# A two-helix minibinder against a GNAT acetyltransferase

We begin with a 63-residue minibinder that lays two helices across its target, a GNAT family N-acetyltransferase from Actinomycetes. Every structure here, and every gain, loss or lack of change, is a computational estimate rather than a measurement.

Here is the target: MRAGRREAGGTSATGPTIPTVTEPAPAPTGAIHTPRLDLLPLSVTHAEEMAAVLGDPALHTFIGGAPLTSEELRDRYERLVAGSPHPTVSWHNWVLRHRTEDRLIGTVQATVTGHREAEIAWIVGTPWQGHGYAAEASRALVAWLVRHYVRTVTAHIHPSHTASQAVARAAGLSPTEEEHEGETVWRLSLNA

And here is the starting design: MSKKDDEARYKRFMRWLYRVYKEAYKEALREGGLEAAEEVKKTYLSYAKGWYEAMMAYEKAKQ

Here is the predicted structure of the unmutated complex.
């Protein structure tokens, strides 16, 4: 199963909601632990192993393009680690390390805008699909975001990508009537 | 106003946390038995405790 979603730092087309100065700033990306996974802050040194994890062309069905080479992915990870150039947007990326197999199996990401809104995405490599890892990682990511004062979590999912829809639902998001570039907006809101 | 809003957000988060981890527990039980399900329960309890502690620290810092 492929998440088929935009990578961390995606486009900057979304206009931010500017928070009041009383909202705390987003926390630095920190490790998150789940029953089977360690969500490790993404680093450039992960690129070589992740190029293999993301190398199945089938993972690109809904996101387009071709798998990146190790060198191309290293360049991308350098940009992700450098962070957003926009002062009200923060990028958070994790690699998923399967604890007992001791290998990377995927990524999750969040783009936090205005300290209160986060768009999330996920991808799990083909050999590890069908075991609930994306849902497990996504639930933990949402909990982390809300603990760090995010109030609204979204994901953009192609209407035909039923596996990613199941992951969003398992993380507590619900589909909305909104669309963005052909994808349905899924949302969880904890606002009053 | 903000105190009432904070209480509402806390309740919504706790309902969300319970709801999604209740389903995760059932799935883990079906697929990995009691040991797997108990790890999910431990995670739920850890996240619930962590949120409570973070909210108490945040409220203290606002004073």
């Amino acid at each position: 199963m492929r998440a088929g979603r935009r990578e961390a730092g995606g486009t900057s087309a979304t206009g931010p909601t500017i928070p009041t100065v009383t909202e705390p700033a987003p926390a630095p990306t920190g490790a998150i632990h789940t029953p089977r996974l360690d969500l490790l802050p993404l680093s450039v040194t992960h690129a070589e192993e992740m190029a293999a994890v993301l190398g199945d062309p089938a993972l690109h069905t809904f996101i387009g393009g071709a798998p990146l080479t190790s060198e191309e992915l290293r360049d991308r990870y350098e940009r992700l680690v450098a962070g957003s150039p926009h002062p009200t947007v923060s990028w958070h990326n994790w690699v998923l390390r399967h604890r007992t197999e001791d290998r990377l199996i995927g990524t999750v990401q969040a783009t936090v805008t205005g300290h209160r809104e986060a768009e999330i995405a996920w991808i799990v490599g083909t050999p590890w699909q069908g075991h609930g890892y994306a849902a497990e990682a996504s639930r933990a990511l949402v909990a982390w975001l809300v603990r760090h004062y995010v109030r609204t979590v979204t994901a953009h999912i192609h209407p035909s990508h039923t596996a990613s829809q199941a992951v969003a639902r398992a993380a507590g998001l619900s589909p909305t009537e909104e669309e963005h570039e052909g994808e349905t907006v899924w949302r969880l809101s904890l606002n009053a | 106003m903000s105190k009432k809003d904070d209480e509402a957000r806390y309740k919504r988060f706790m309902r969300w946390l319970y709801r999604v981890y209740k389903e995760a527990y059932k799935e883990a039980l079906r697929e990995g038995g009691l040991e797997a399900a108990e790890e999910v329960k431990k995670t739920y309890l850890s996240y619930a405790k962590g949120w409570y502690e973070a909210m108490m620290a945040y409220e203290k810092a606002k004073q």

The site centres on a target helix that carries Arg139 through Arg147. On the binder's first helix, Val20, Tyr21 and Ala24 gather around target Arg139, while Phe13 covers target Ala143 and Val146. Binder Trp16 sits against target Val142, Ala143 and Leu188 and hydrogen-bonds to the backbone of Ala171. The binder's second helix runs from the target loop holding Pro35 toward target Arg147.

We compare each variant with the best design so far, which we call the parent. All swaps are in the binder.

## Along the two helices

Our first variant combines p.Glu39Leu and p.Ala54Gly in the second helix, and it ranks far lower than the parent. Binder Glu39 only grazes target Pro35, as Ala54 does target Arg147. The variant has no reliable placement on the target, so we have no new contacts to inspect. Glycine may loosen the helix, but we cannot separate that from the effect of the leucine.

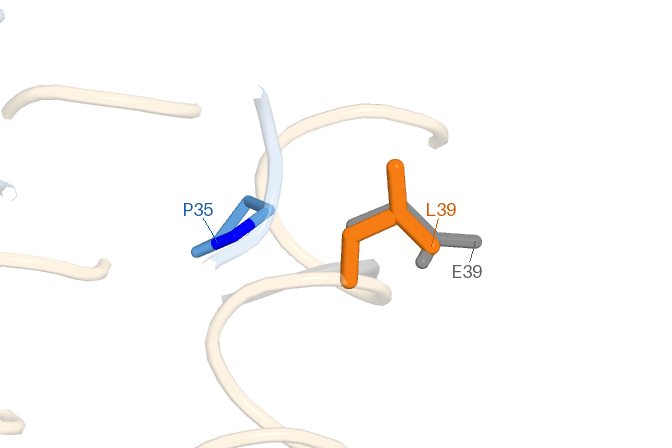
The p.Glu39Leu swap beside target Pro35, with the old side chain gray, the new one orange and target residues blue. Throughout, dashed lines are the polar contacts of just the one model drawn; some don't hold up in repeat predictions, and the text doesn't count them.

Now take p.Val20Asp, in the first helix. Predicted affinity is much lower. Binder Val20 rests against target Arg139, and with aspartate no dependable pose emerges. You might expect an acid to suit an arginine, but arginine also has a hydrocarbon stem, and the valine probably supplies nonpolar packing that aspartate cannot.

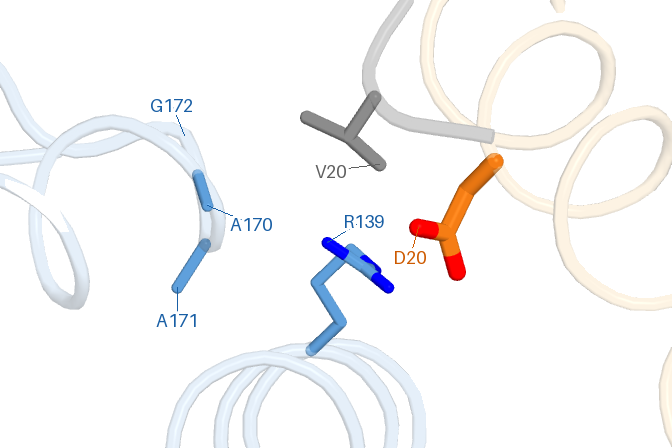
The p.Val20Asp swap with target Arg139, Ala170, Ala171 and Gly172.

In the second helix, p.Thr43Phe is predicted to be very damaging. Binder Thr43 lies against target Pro35, and the phenylalanine variant has no convincing bound position. A plausible reading is that the space beside this loop takes a compact side chain and cannot accommodate a ring.

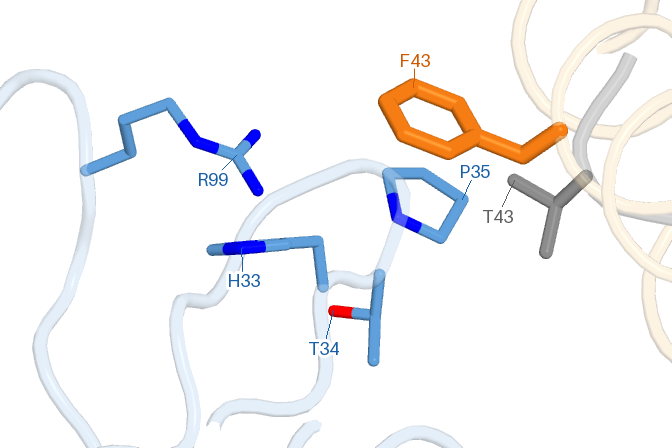
The p.Thr43Phe swap with target His33, Thr34, Pro35 and Arg99.

## Around the target's C-terminal tail

Pairing p.Arg9Lys with p.Tyr58Ile gives a variant that ranks far lower. In the first helix, binder Arg9 leans on target Arg151 despite their like charges, and in the second, Tyr58 brushes target Tyr149. Lysine keeps the charge but loses arginine's flat guanidinium group, while isoleucine gives up an aromatic ring. The resulting pose is uncertain, and either loss could matter.

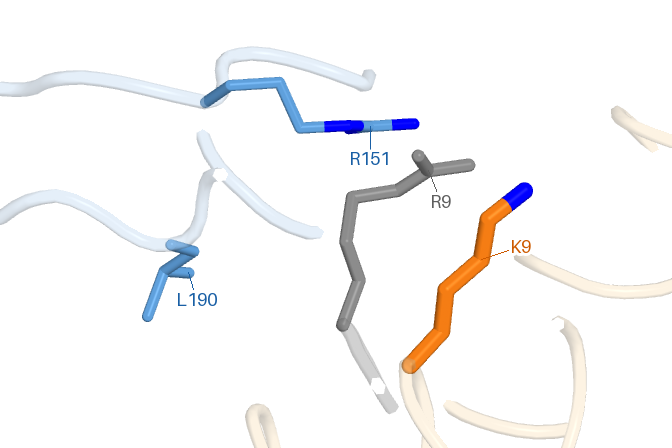
The p.Arg9Lys swap, overlaid on the parent's pose, with target Arg151 and Leu190.

What about p.Arg12Pro with p.Val40Lys? Together they are predicted to be severely harmful. Binder Arg12 lies along Leu190 and Ala192 of the target's tail, and binder Val40 just reaches target Pro35. The variant cannot be placed with confidence. Proline lacks the backbone NH that a helix uses for hydrogen bonding, which makes it a natural suspect, though the lysine may contribute.

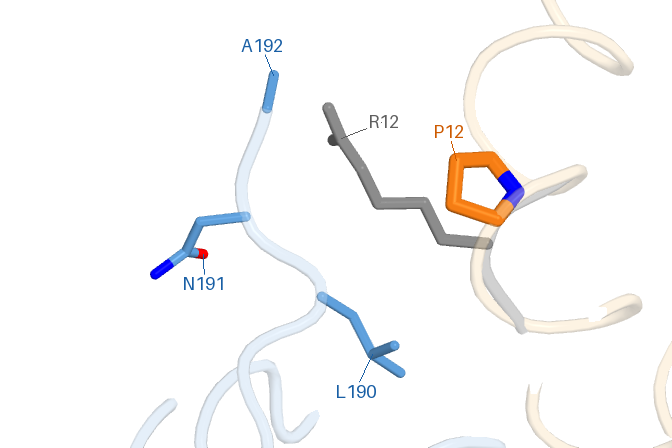
The p.Arg12Pro swap, overlaid on the parent's pose, with target Leu190, Asn191 and Ala192.

At the same position, p.Arg12Trp alone ranks far higher. Where arginine meets target Leu190 and Ala192, tryptophan spreads over Val146, Leu188, Ser189 and Leu190. Binder Arg9 also picks up target Leu190. The broad ring appears to bridge nonpolar surfaces on the target's helix and neighbouring strand. This variant becomes the parent.

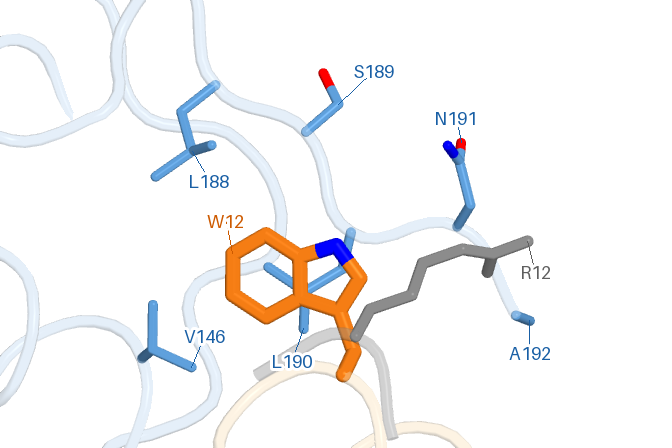
The p.Arg12Trp swap with target Val146 and the stretch from Leu188 to Ala192.

## The edges of the site

Next come p.Asp5Leu and p.Tyr58Met, and predicted affinity is far lower. Binder Asp5, early in the first helix, has no lasting target contact, and Tyr58 only skims target Thr20 and Tyr149. Yet the variant lacks a trustworthy pose. Such slight contacts do not explain so large a drop.

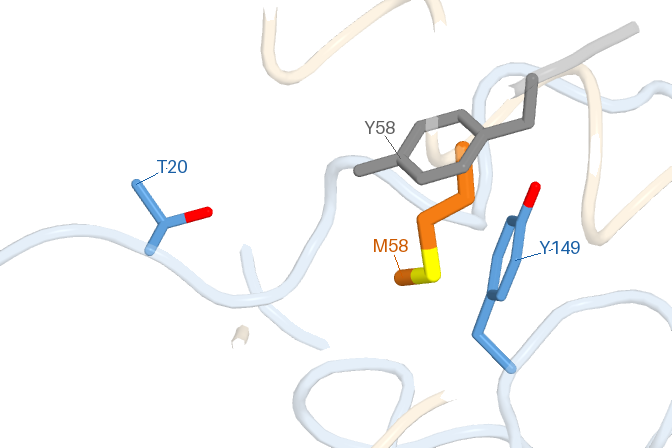
The p.Tyr58Met swap with target Thr20 and Tyr149.

The combination of p.Trp12Ile and p.Thr43Ser is predicted to be strongly damaging. In the parent, Trp12 spans target Val146 and Leu188 through Leu190, and Thr43 meets target Pro35. Both replacements are smaller, and no clear binding arrangement remains. Packing may be lost in either place, or in both.

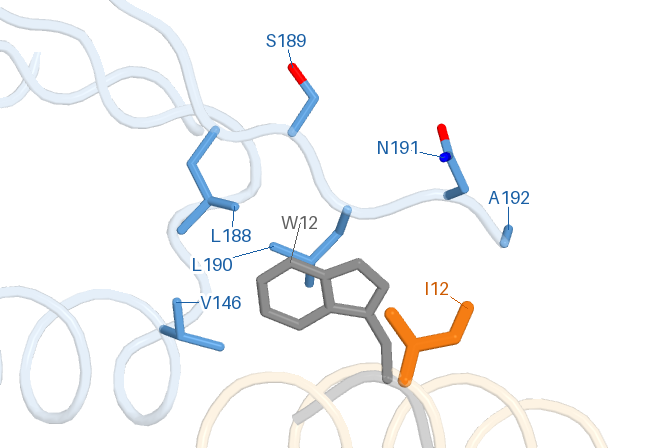
The p.Trp12Ile swap, overlaid on the parent's pose, with target Val146 and Leu188 through Ala192.

With p.Val40Glu, in the second helix, the design ranks much lower. Binder Val40 makes only glancing contact with target Pro35, and the glutamate variant has no settled position. A charge may be costly beside this loop, but the contacts alone do not account for the result.

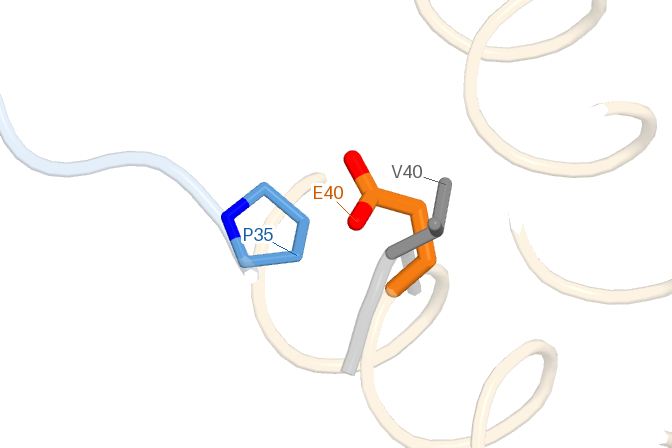
The p.Val40Glu swap, overlaid on the parent's pose, beside target Pro35.

## The target helix around Val146

Further along the second helix, p.Trp51Phe is predicted to be highly advantageous. Binder Trp51 presses against target Val146 and Arg147, and Phe51 has exactly the same partners, so the contacts offer no explanation. Perhaps the smaller ring fits more comfortably against the target helix. We carry Phe51 forward, alongside Trp12, in the new parent.

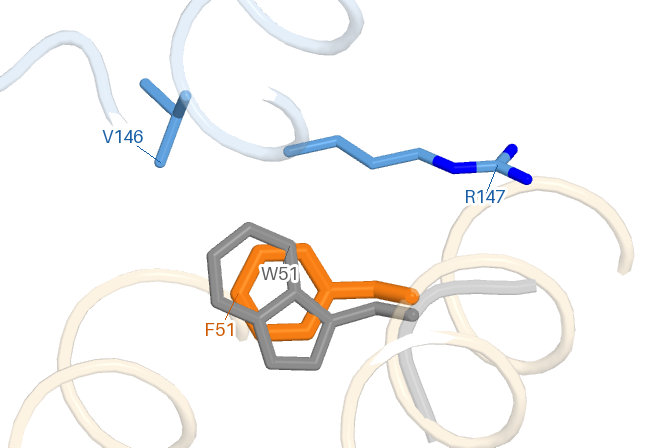
The p.Trp51Phe swap with target Val146 and Arg147.

Across on the first helix, p.Phe13Val ranks far lower. Binder Phe13 covers target Ala143 and Val146, whereas the valine variant cannot be reliably positioned. Valine has less reach, and its branch close to the backbone suits a helix poorly. Either property could matter in this parent.

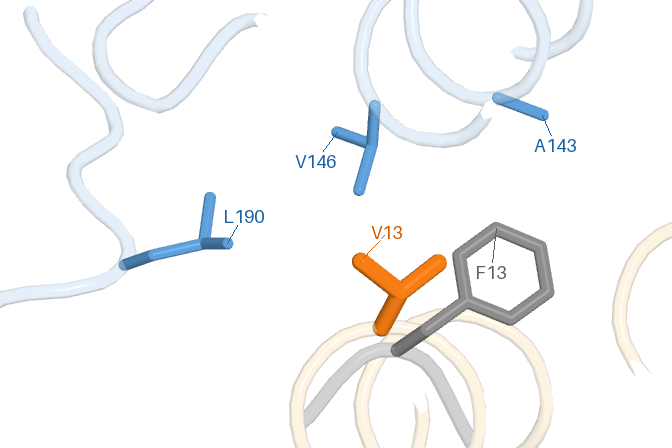
The p.Phe13Val swap, overlaid on the parent's pose, with target Ala143, Val146 and Leu190.

Now consider p.Lys4Leu with p.Arg9Trp, a pair predicted to be very harmful. Binder position 4 makes no consistent target contact with either side chain. In this parent, Arg9 hydrogen-bonds to the backbone of target Val146 and rests on Tyr149 and Leu190. Trp9 instead touches target Val146, Val150, Arg151 and Leu190, without the hydrogen bond, and the binder shifts. The new packing may not repay what is lost, although neither swap is isolated here.

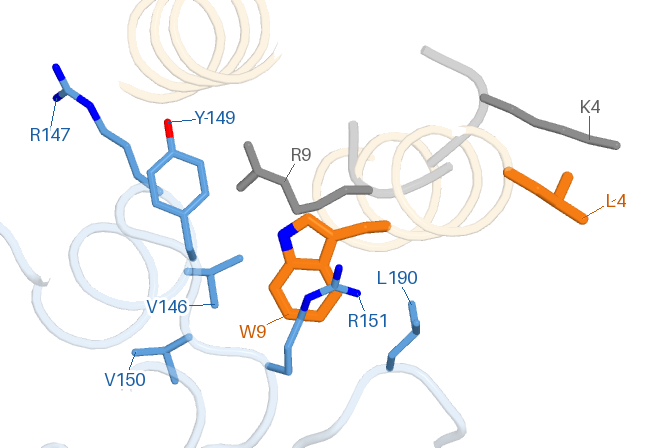
The p.Arg9Trp and p.Lys4Leu swaps with target Val146, Tyr149, Val150, Arg151 and Leu190.

For p.Arg9Lys on its own, predicted affinity is much lower. Binder Lys9 keeps the hydrogen bond to the backbone of target Val146, keeps Tyr149 and Leu190, and even adds packing against Val146. The contacts therefore leave the loss unexplained. We can infer that arginine offers something beyond charge, possibly the shape of its guanidinium group.

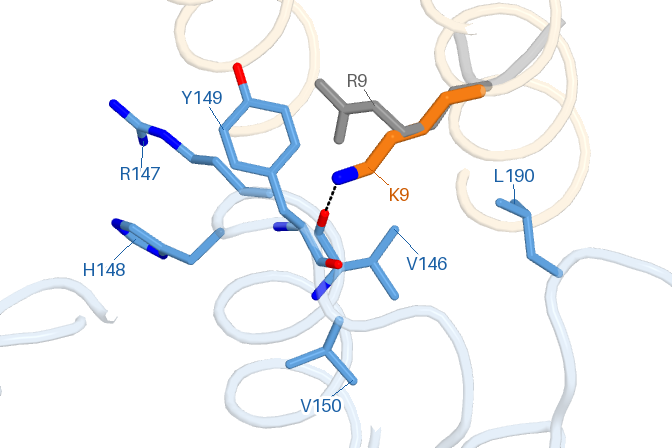
The p.Arg9Lys swap with target Val146 through Val150, and Leu190.

## The flanking target loops

In the middle of the second helix, p.Tyr47Val is predicted to be severely damaging. Binder Tyr47 does two jobs, lying against target Ala140 and Ala143 while hydrogen-bonding to the backbone of target His33. With valine, there is no credible pose. It has neither the length nor the hydroxyl, so it presumably cannot link the target's helix and loop.

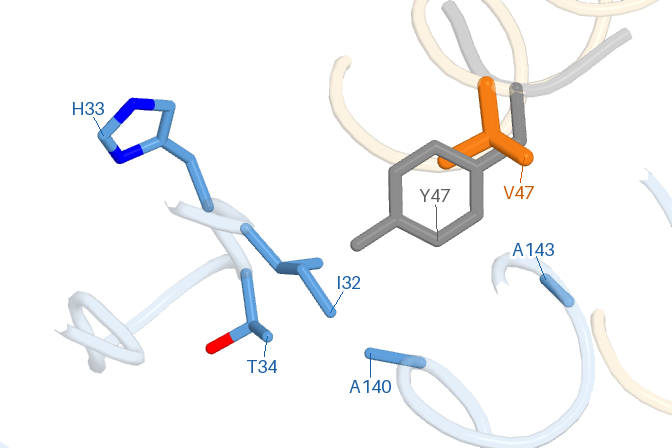
The p.Tyr47Val swap, overlaid on the parent's pose, with target Ile32, His33, Thr34, Ala140 and Ala143.

At the binder's N-terminus, p.Met1Arg ranks far lower. Met1 rests on target Tyr149, while Arg1 finds no stable partner. Some distance away, binder Tyr21 also loses its contact with target Arg139. That suggests a terminal swap can affect how the rest of the first helix sits.

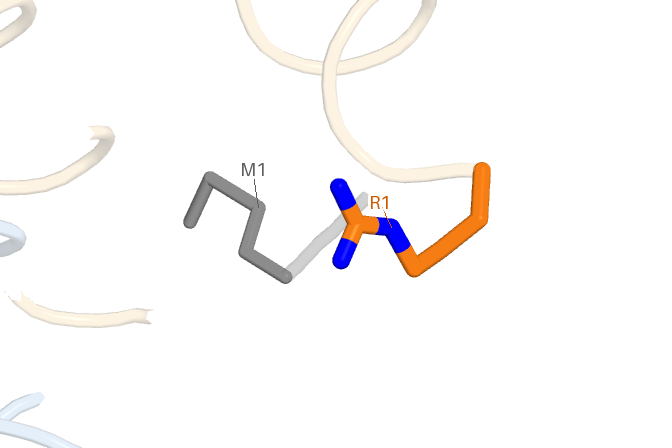
The p.Met1Arg swap, with the parent overlaid on the variant's pose and no target residue near enough to draw.

Back in the first helix, p.Trp12Arg and p.Phe13Ala together are predicted to be helpful. Binder Arg12 gives up the tryptophan's contacts with target Val146, Leu188 and Ser189, but lies along Leu190 and Ala192 and hydrogen-bonds to the Leu190 backbone. Ala13 only grazes target Val146 and Leu190, where phenylalanine covers Ala143 and Val146.

The changes spread further. Binder Phe51 gains target Ala143, and binder Glu53 forms a salt bridge with target Arg147. Meanwhile, binder Met1 leaves target Tyr149, and binder Arg9 comes near the like charge of target Arg151. Remember that tryptophan outranks arginine at position 12 in the starting background, and that valine at 13 ranks far lower than phenylalanine. Alanine, small and well suited to a helix, may let the second helix settle in a way valine does not, but we cannot credit either swap alone. Both are carried forward.

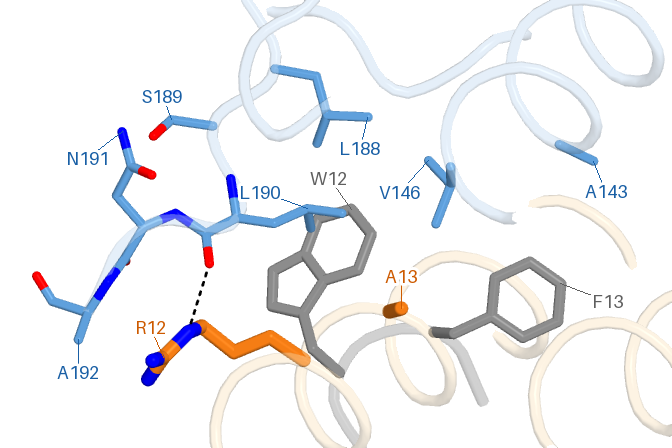
The p.Trp12Arg and p.Phe13Ala swaps with target Ala143, Val146 and Leu188 through Ala192.

## The interface as a whole

That variant is the best overall, and it ranks far higher than the start. With arginine back at position 12, its only net changes are p.Phe13Ala and p.Trp51Phe.

Here is its sequence: MSKKDDEARYKRAMRWLYRVYKEAYKEALREGGLEAAEEVKKTYLSYAKGFYEAMMAYEKAKQ

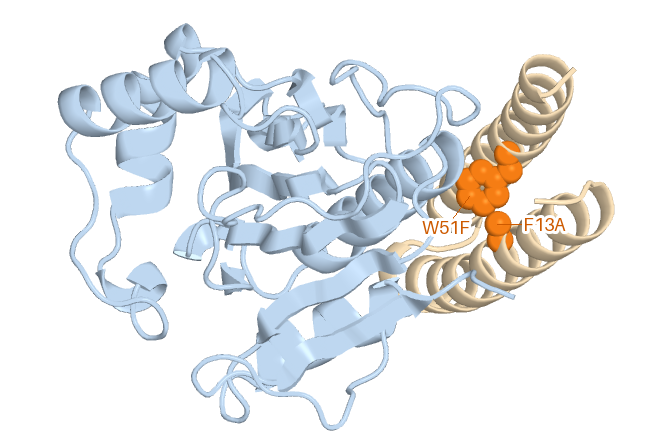
The final complex, with the target pale blue, the binder pale orange and side chains that differ from the start as orange spheres.

So what does this target want? The confidently modelled final interface places aromatic side chains around target Ala143: binder Trp16, Tyr47 and Phe51. The predictions favor tyrosine over valine at 47 and phenylalanine over tryptophan at 51. Trp16 is never varied, so its role rests on contacts alone. The same holds for the salt bridge from binder Glu53 to target Arg147. Nearby, the small binder residues Gly50 and Ala54 make backbone hydrogen bonds to target Arg147 and Tyr149, respectively, and binder Tyr58 lies against Tyr149.

Around that core, the predictions favor compact, uncharged side chains, with Val20 against target Arg139 and Thr43 against target Pro35, and they favor keeping binder Met1 and Arg9. Positions 12 and 13 are best chosen as a pair: tryptophan is preferred beside Phe13, but with Phe51 in place, arginine beside alanine ranks higher still. They argue against acids at 20 or 40, a bulky ring at 43, valine at 13 and lysine at 9, and, less certainly, against introducing proline or glycine into the helices.